Interviewer: The target is a bacterial thioredoxin domain-containing protein: MKVIKINSLWCPACLIMNNLLDKVKDKYALDIIDYDYDEDHEKIKIYNIGKILPVIIFLDNNNKEIKRIIGELKIKELTKILDNLERGF

The starting binder is a nanobody, numbered sequentially along its chain: QVQLVESGGGSVQPGESLRLSCQASGRLSSLTTVAWYRQAPGKQRELVARIGSRGSTDYGDSAWGRFTISRDNTRNTVYLQMTSLNVEDTAVYYCNGESFSPRRSTRPDDYWGRGTQVTVSS

Structure prediction before any mutation:
């Protein structure tokens, strides 16, 4: 499953979500690209990112967005979302 | 690996138009974005236009209002239509593509064409 993750260096919620995604990435076979909100500002304009971070965008095999998560979640909320995305393929 | 090949460059007079083409080996849908960059002599490479897989676009300041990026998935080609060209548009134009890495790197894989020269002179 393809994932675009937009974070920044001074973002506590981003650190929390990074750790959660690391715990589950192998189980769900997540392929993750990280962008920095500030350093990659030009590249991420096409994703229409607001001011709340992190933004986590799930893509299908044709690079079409199928789900977006904004901010931090708990592990149970994240795994529920991931289980639903696997079923909706 | 993806290869990108630019074409359509050449010499034109101010006010004229050109259409650049960037043809990808494999499928364009494997790329998350495709962009045109340009580099004039003595200047840094700058963004001209970017297009996402869903067709969303973003333009650099120098291109706004004069240039249009588009994609044709059936021809595996991204175009840059340039109008109202002036001498300041003289540069080598490069096609760039980004994709997910097969090695699960958190940085996108980055592909560059060799570039095509555009020269605007009277």
């Amino acid at each position: 499953m393809k994932v675009i993750k937009i974070n920044s260096l001074w973002c506590p919620a981003c650190l929390i979500m990074n750790n959660l995604l690391d715990k589950v990435k192998d189980k769900y076979a997540l392929d993750i690209i990280d962008y920095d909100y500030d350093e990659d500002h030009e590249k991420i304009k096409i994703y229409n990112i607001g001011k709340i971070l992190p933004v986590i965008i799930f893509l299908d095999n044709n690079n079409k967005e199928i789900k977006r998560i904004i901010g931090e979640l708990k592990i149970k909320e994240l795994t529920k979302i991931l289980d639903n995305l696997e079923r909706g393929f | 690996q993806v290869q990108l090949v630019e074409s359509g460059g050449g010499s034109v007079q101010p006010g004229e138009s050109l259409r650049l083409s960037c043809q990808a080996s494999g499928r364009l849908s494997s790329l998350t974005t495709v962009a045109w960059y340009r580099q004039a002599p003595g200047k840094q490479r700058e963004l001209v236009a970017r297009i996402g897989s869903r067709g969303s676009t973003d333009y650099g300041d120098s291109a706004w209002g004069r240039f249009t990026i588009s994609r044709d998935n059936t021809r595996n080609t991204v175009y840059l239509q340039m109008t109202s060209l002036n001498v300041e548009d003289t540069a080598v134009y490069y096609c760039n593509g980004e994709s997910f890495s097969p090695r699960r790197s958190t940085r996108p894989d980055d592909y560059w064409g060799r570039g095509t020269q555009v020269t605007v002179s009277s």

Designer: All structures and binding outcomes here are computed, not measured.

Interviewer: Where does S30D/D58V stand against the starting design in predicted binding?

Designer: Far ahead, so it becomes the reference, the best design so far. In CDR1, Ser30 only grazes the target's Asn63, while Asp30 makes a backbone hydrogen bond to it. In CDR2, Val58 keeps Asp58's contact with target Lys45 and adds Ile46, plausibly a better partner for a nonpolar side chain. Framework Tyr37 also gains a hydrogen bond to target Glu42. Neither edit can take sole credit.

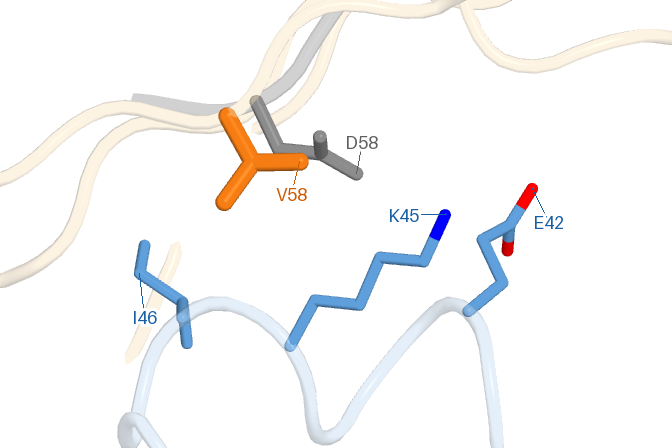
D58V near target Glu42, Lys45 and Ile46, with the old side chain gray, the new one orange and target residues blue. Each close-up shows one of several predicted models, with close polar atoms joined by dashes; the description keeps to bonds found in a majority of the models.

Interviewer: Is the binder predicted to be worse after R103N?

Designer: Yes, far worse, with no reliable placement on the target. Arg103, in CDR3, has no lasting target contact, so the contacts don't explain the loss.

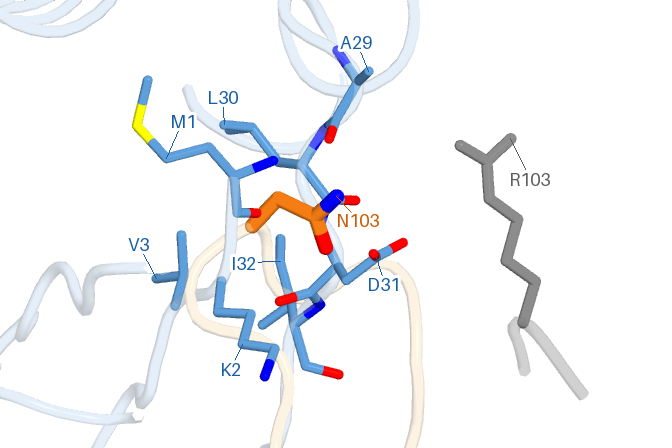
R103N laid onto the earlier pose, near target Lys2, Val3, Asp31 and Ile32.

Interviewer: How would you categorise the predicted effect of S53A/V58D on affinity?

Designer: Strongly reducing, and the binding pose becomes uncertain. Ser53, in CDR2, lies against target Asn63 and hydrogen-bonds to its backbone; alanine lacks a hydroxyl for that. Restoring Asp58 also puts a charge where valine meets target Lys45 and Ile46. Either or both could matter.

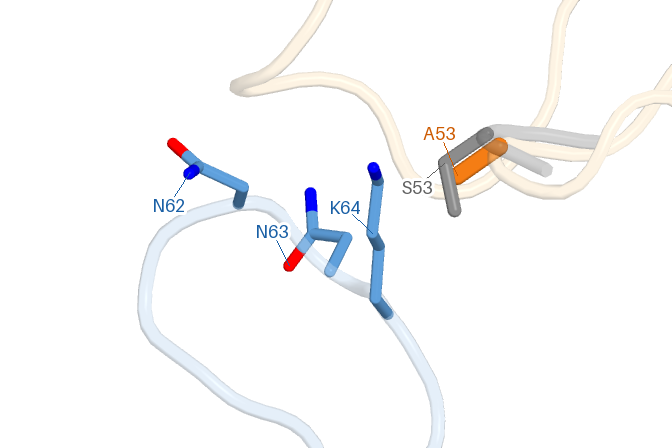
S53A beside target Asn62, Asn63 and Lys64.

Interviewer: Would S29K/D30K strengthen the modelled grip?

Designer: No, it weakens it. Both CDR1 positions lose their backbone hydrogen bonds to target Asn63, which the lysines merely brush. Two long, positive side chains may shift the loop, so I keep Ser29 and Asp30.

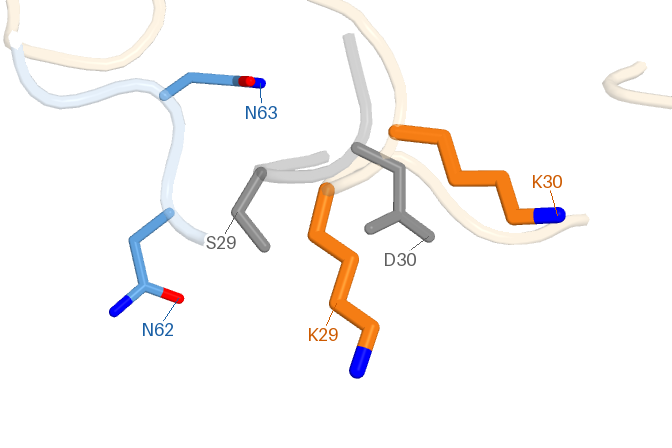
S29K/D30K near target Asn62 and Asn63.

Interviewer: Is predicted binding better after D110E, or not?

Designer: Better, yes, and this is the new reference. Asp110, in CDR3, hardly reaches target Lys43, whereas Glu110 forms a salt bridge with it. The extra methylene probably brings the same negative charge within range.

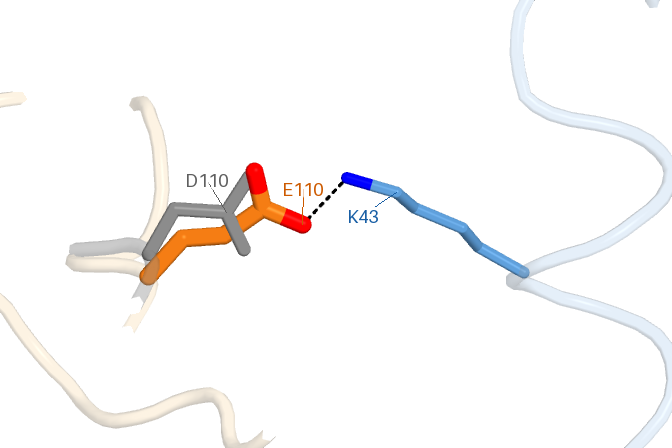
D110E beside target Lys43.

Interviewer: Where do the predictions put T32S/F100H relative to the reference?

Designer: Far behind, without a dependable pose. Thr32, in CDR1, rests on target Asn63, and serine removes its methyl group. Phe100, in CDR3, covers target Lys2, Val3, Asp31, Ile32, Ile33 and Leu59, a patch rich in nonpolar side chains that may suit histidine poorly. This step alone can't separate the edits.

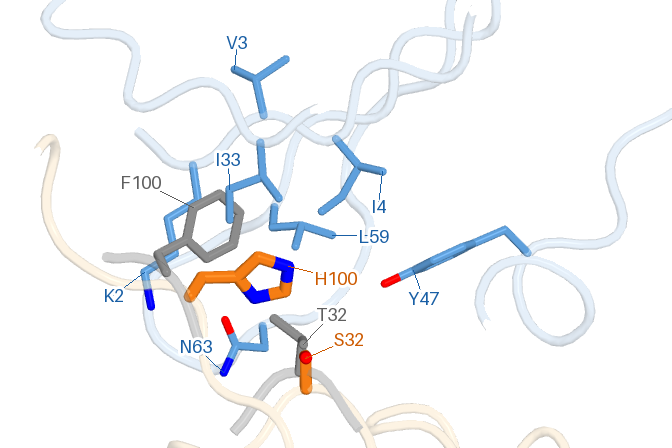
T32S/F100H near target Val3, Ile33, Leu59 and Asn63.

Interviewer: Does F100H alone make a worse binder in the predictions?

Designer: Yes, far worse, so it is enough to do serious damage. His100 still meets target Lys2, Asp31 and Ile33, and hydrogen-bonds to the backbone of Val3 and Asp31. But the packing against Val3, Ile32 and Leu59 goes. I infer that polar bonds can't replace nonpolar coverage here.

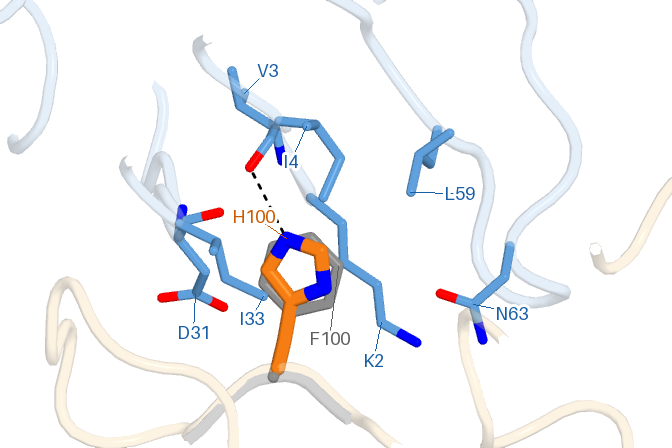
F100H among target Lys2, Val3, Asp31, Ile33 and Leu59.

Interviewer: Is R54A expected to enhance affinity, reduce it or leave it alone?

Designer: Enhance it, and the reference now takes Ala54. Arg54, in CDR2, leans on target Lys64 and forms a salt bridge with Glu65, but sits close to the positive Arg68. Alanine keeps just a light touch on Lys64. Elsewhere, the binder's Ser29 gains contact with target Asn62, while its Arg50 leaves target Lys43. Relief from charge repulsion may outweigh the lost bridge.

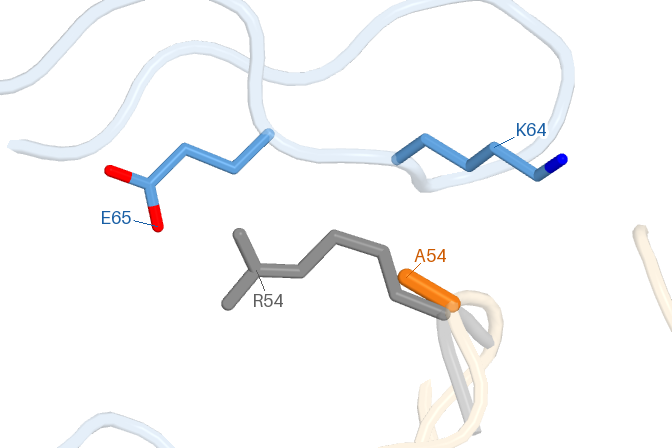
R54A near target Lys64 and Glu65.

Interviewer: Would I51P tighten the predicted hold on the target?

Designer: No, it weakens it greatly, and no convincing pose emerges. Ile51, in CDR2, only skims target Ile46, so its role may be structural. Proline lacks a backbone NH and could distort the strand beside the binder's Arg50.

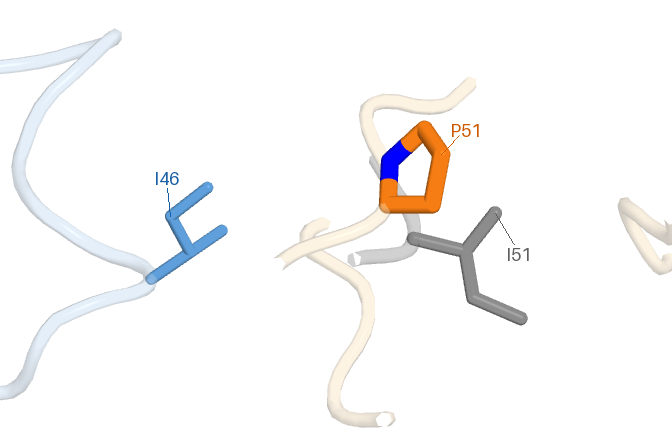
I51P near target Ile46.

Interviewer: And S53P: better computed binding, or not?

Designer: Not better; it's worse. Pro53 sits against target Asn63 just as Ser53 does in the reference, so the contacts give no reason. Proline's rigidity might strain CDR2.

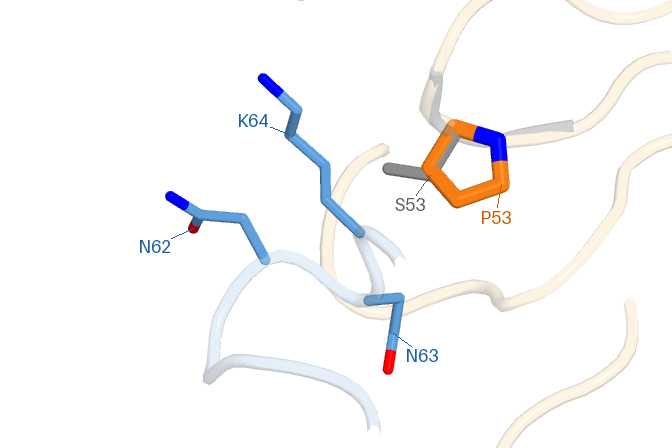
S53P beside target Asn62, Asn63 and Lys64.

Interviewer: Where does T106I stand in predicted binding?

Designer: About level with the reference, so Thr106 stays. Both residues at this CDR3 position lie against target Asp34 and make a backbone-to-backbone hydrogen bond with it, which needs no side-chain hydroxyl. Meanwhile, the binder's Arg50 trades its salt bridge with target Glu42 for a hydrogen bond to that residue's backbone.

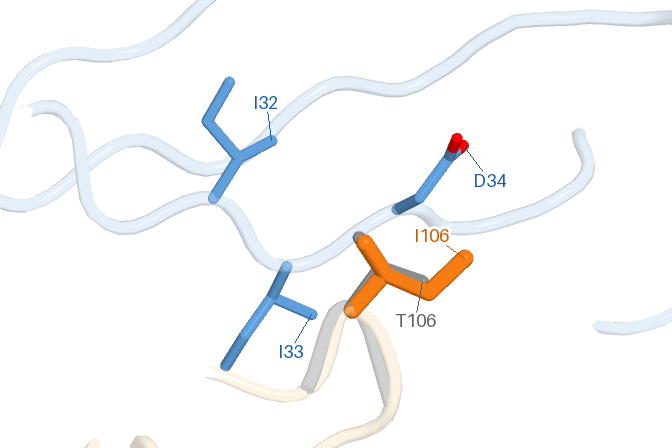
T106I alongside target Ile32, Ile33 and Asp34.

Interviewer: Is binding expected to be worse after R104M?

Designer: No, about the same, and the edit isn't kept. Arg104, in CDR3, forms salt bridges with target Asp26 and Asp31 in the starting design, but in the reference it only brushes Asp31. Met104 makes no persistent contact, so there seems little to lose.

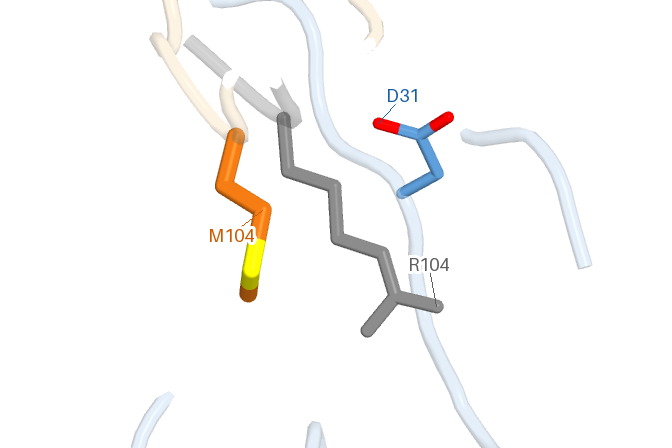
R104M near target Asp31.

Interviewer: Which category does S105Y fall into for predicted affinity?

Designer: Roughly neutral, so the reference stands. Ser105, in CDR3, scarcely meets target Ile32. Tyr105 lies against target Lys25 and Ile32, hydrogen-bonds to the backbone of Leu30 and pairs backbones with Ile32. The binder's Thr106 gains a backbone bond to Ile32 too, but loses its packing on target Asp34, and Arg50 regains target Lys43. More contacts need not mean a better design.

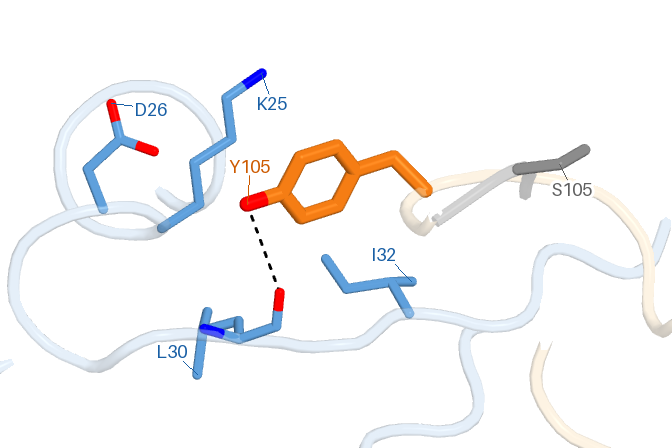
S105Y near target Lys25, Asp26, Leu30 and Ile32, with the old binder laid onto the new pose.

Interviewer: Would I51L give a stronger grip in the model?

Designer: No, a weaker one. Leucine, like isoleucine, only grazes target Ile46. The binder's Ser56 gains contact with Ile46, while its Ser29 loses target Asn62. Since both leucine and proline fare worse, isoleucine's branched shape may help position CDR2.

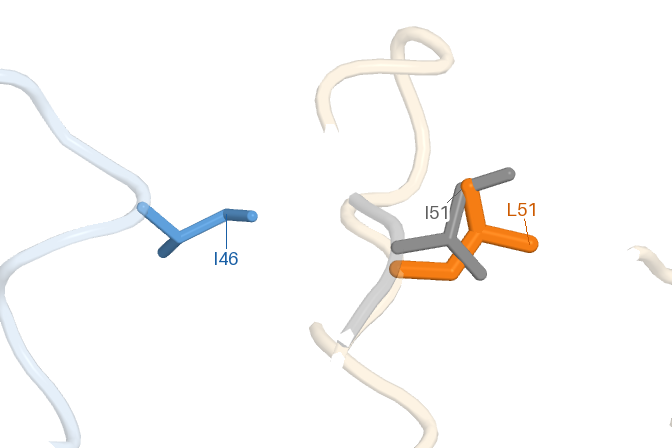
I51L near target Ile46.

Interviewer: Does T32Y/R50K improve predicted binding, or not?

Designer: Not at all; it's far worse. Tyr32 keeps target Asn63, reaches Ile4 and hydrogen-bonds to Tyr35. Lys50, in CDR2, keeps target Ile46 but exchanges the Glu42 salt bridge for a hydrogen bond to the backbone of Lys43. The binder's Ala54 gains packing on target Lys64, yet its Ser29 loses Asn62, Asp30 loses its bond to Asn63, and Tyr37 loses its bond to Glu42. The bulky ring may displace CDR1, though I can't assign the loss to one edit.

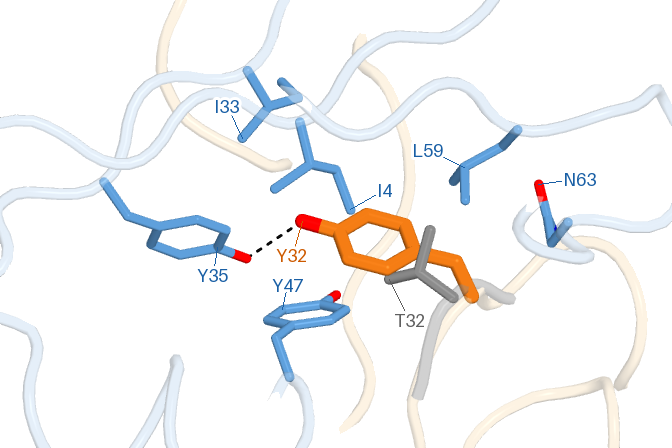
T32Y among target Ile4, Tyr35, Tyr47 and Asn63.

Interviewer: Where do the predictions place F100D?

Designer: Far behind the reference, with no trustworthy pose. The phenyl ring covers target Lys2, Val3, Asp31, Ile33 and Leu59. Aspartate would put a small, charged group on that patch, close to the like-charged Asp31. As with histidine, losing the nonpolar ring is the likely cost.

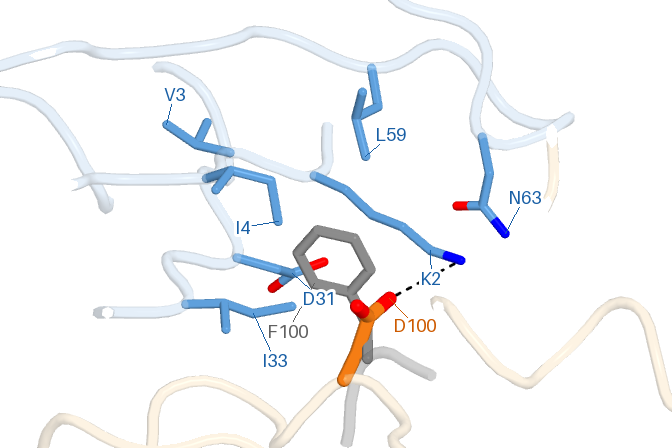
F100D near target Lys2, Val3, Asp31, Ile33 and Leu59.

Interviewer: Is the binder predicted to be worse after S99L?

Designer: Yes, far worse. Ser99, in CDR3, lightly touches target Ile33, and Leu99 has no stable target contact. The binder's Arg50 and Pro102 pick up target Lys43 and Asp31 respectively, while Ser29 loses Asn62. These shifts hardly explain so large a drop; leucine may disturb the loop next to Phe100.

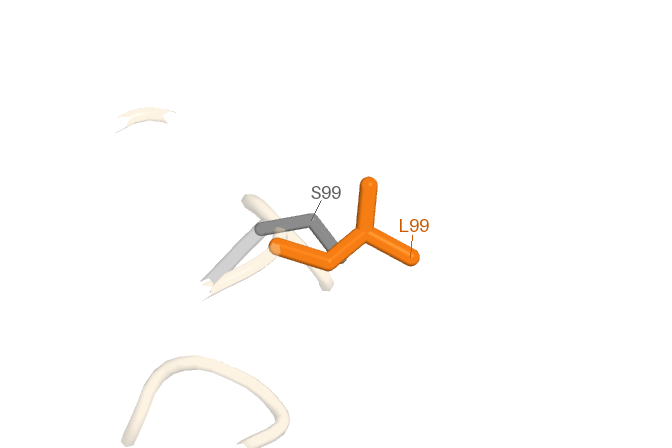
S99L, with no target residue close enough to be drawn.

Interviewer: Which design is best overall?

Designer: The one carrying S30D/R54A/D58V/D110E, predicted to bind far better than the start, with a confidently modelled interface: QVQLVESGGGSVQPGESLRLSCQASGRLSDLTTVAWYRQAPGKQRELVARIGSAGSTVYGDSAWGRFTISRDNTRNTVYLQMTSLNVEDTAVYYCNGESFSPRRSTRPDEYWGRGTQVTVSS

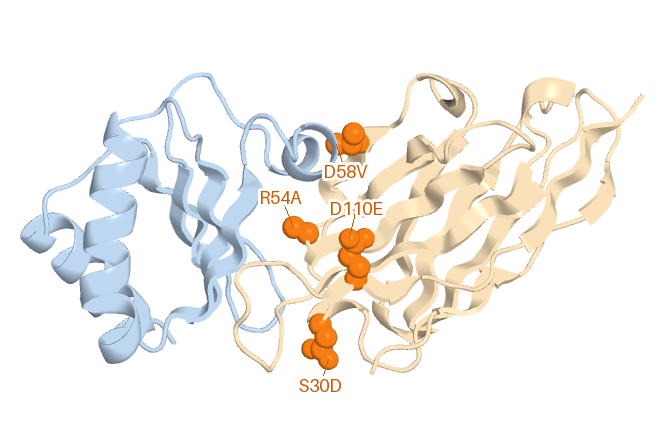
The final complex, with the target pale blue, the binder pale orange and side chains that differ from the start as orange spheres.

Interviewer: What does this target want from a binder?

Designer: The predictions favor a nonpolar ring, Phe100, over the target's Val3, Ile33 and Leu59, with Pro108 against Ile33 and Tyr35. On the target's helix, they favor acids that reach Lys43, namely Glu98 and Glu110. They also favor Arg50 and Tyr37 bonding to target Glu42, framework Leu47 resting against it, and nonpolar Val58 on Lys45 and Ile46.

Around target Asn62 and Asn63, the preferred binder residues are compact: Ser29, Asp30, Thr32 and Ser53, with a small, uncharged Ala54 nearby. In CDR3, Thr106 and Arg107 hydrogen-bond to the backbone of target Asp34, and Arg107 forms a salt bridge with Asp40. Binder positions 104 to 106 each tolerate the substitution tried, without gain.

The predictions argue against polar replacements for Phe100, paired lysines in CDR1, and proline at binder position 51 or 53. They also favor keeping Ile51, Ser99 and Arg103, which seem to matter despite making little contact with the target.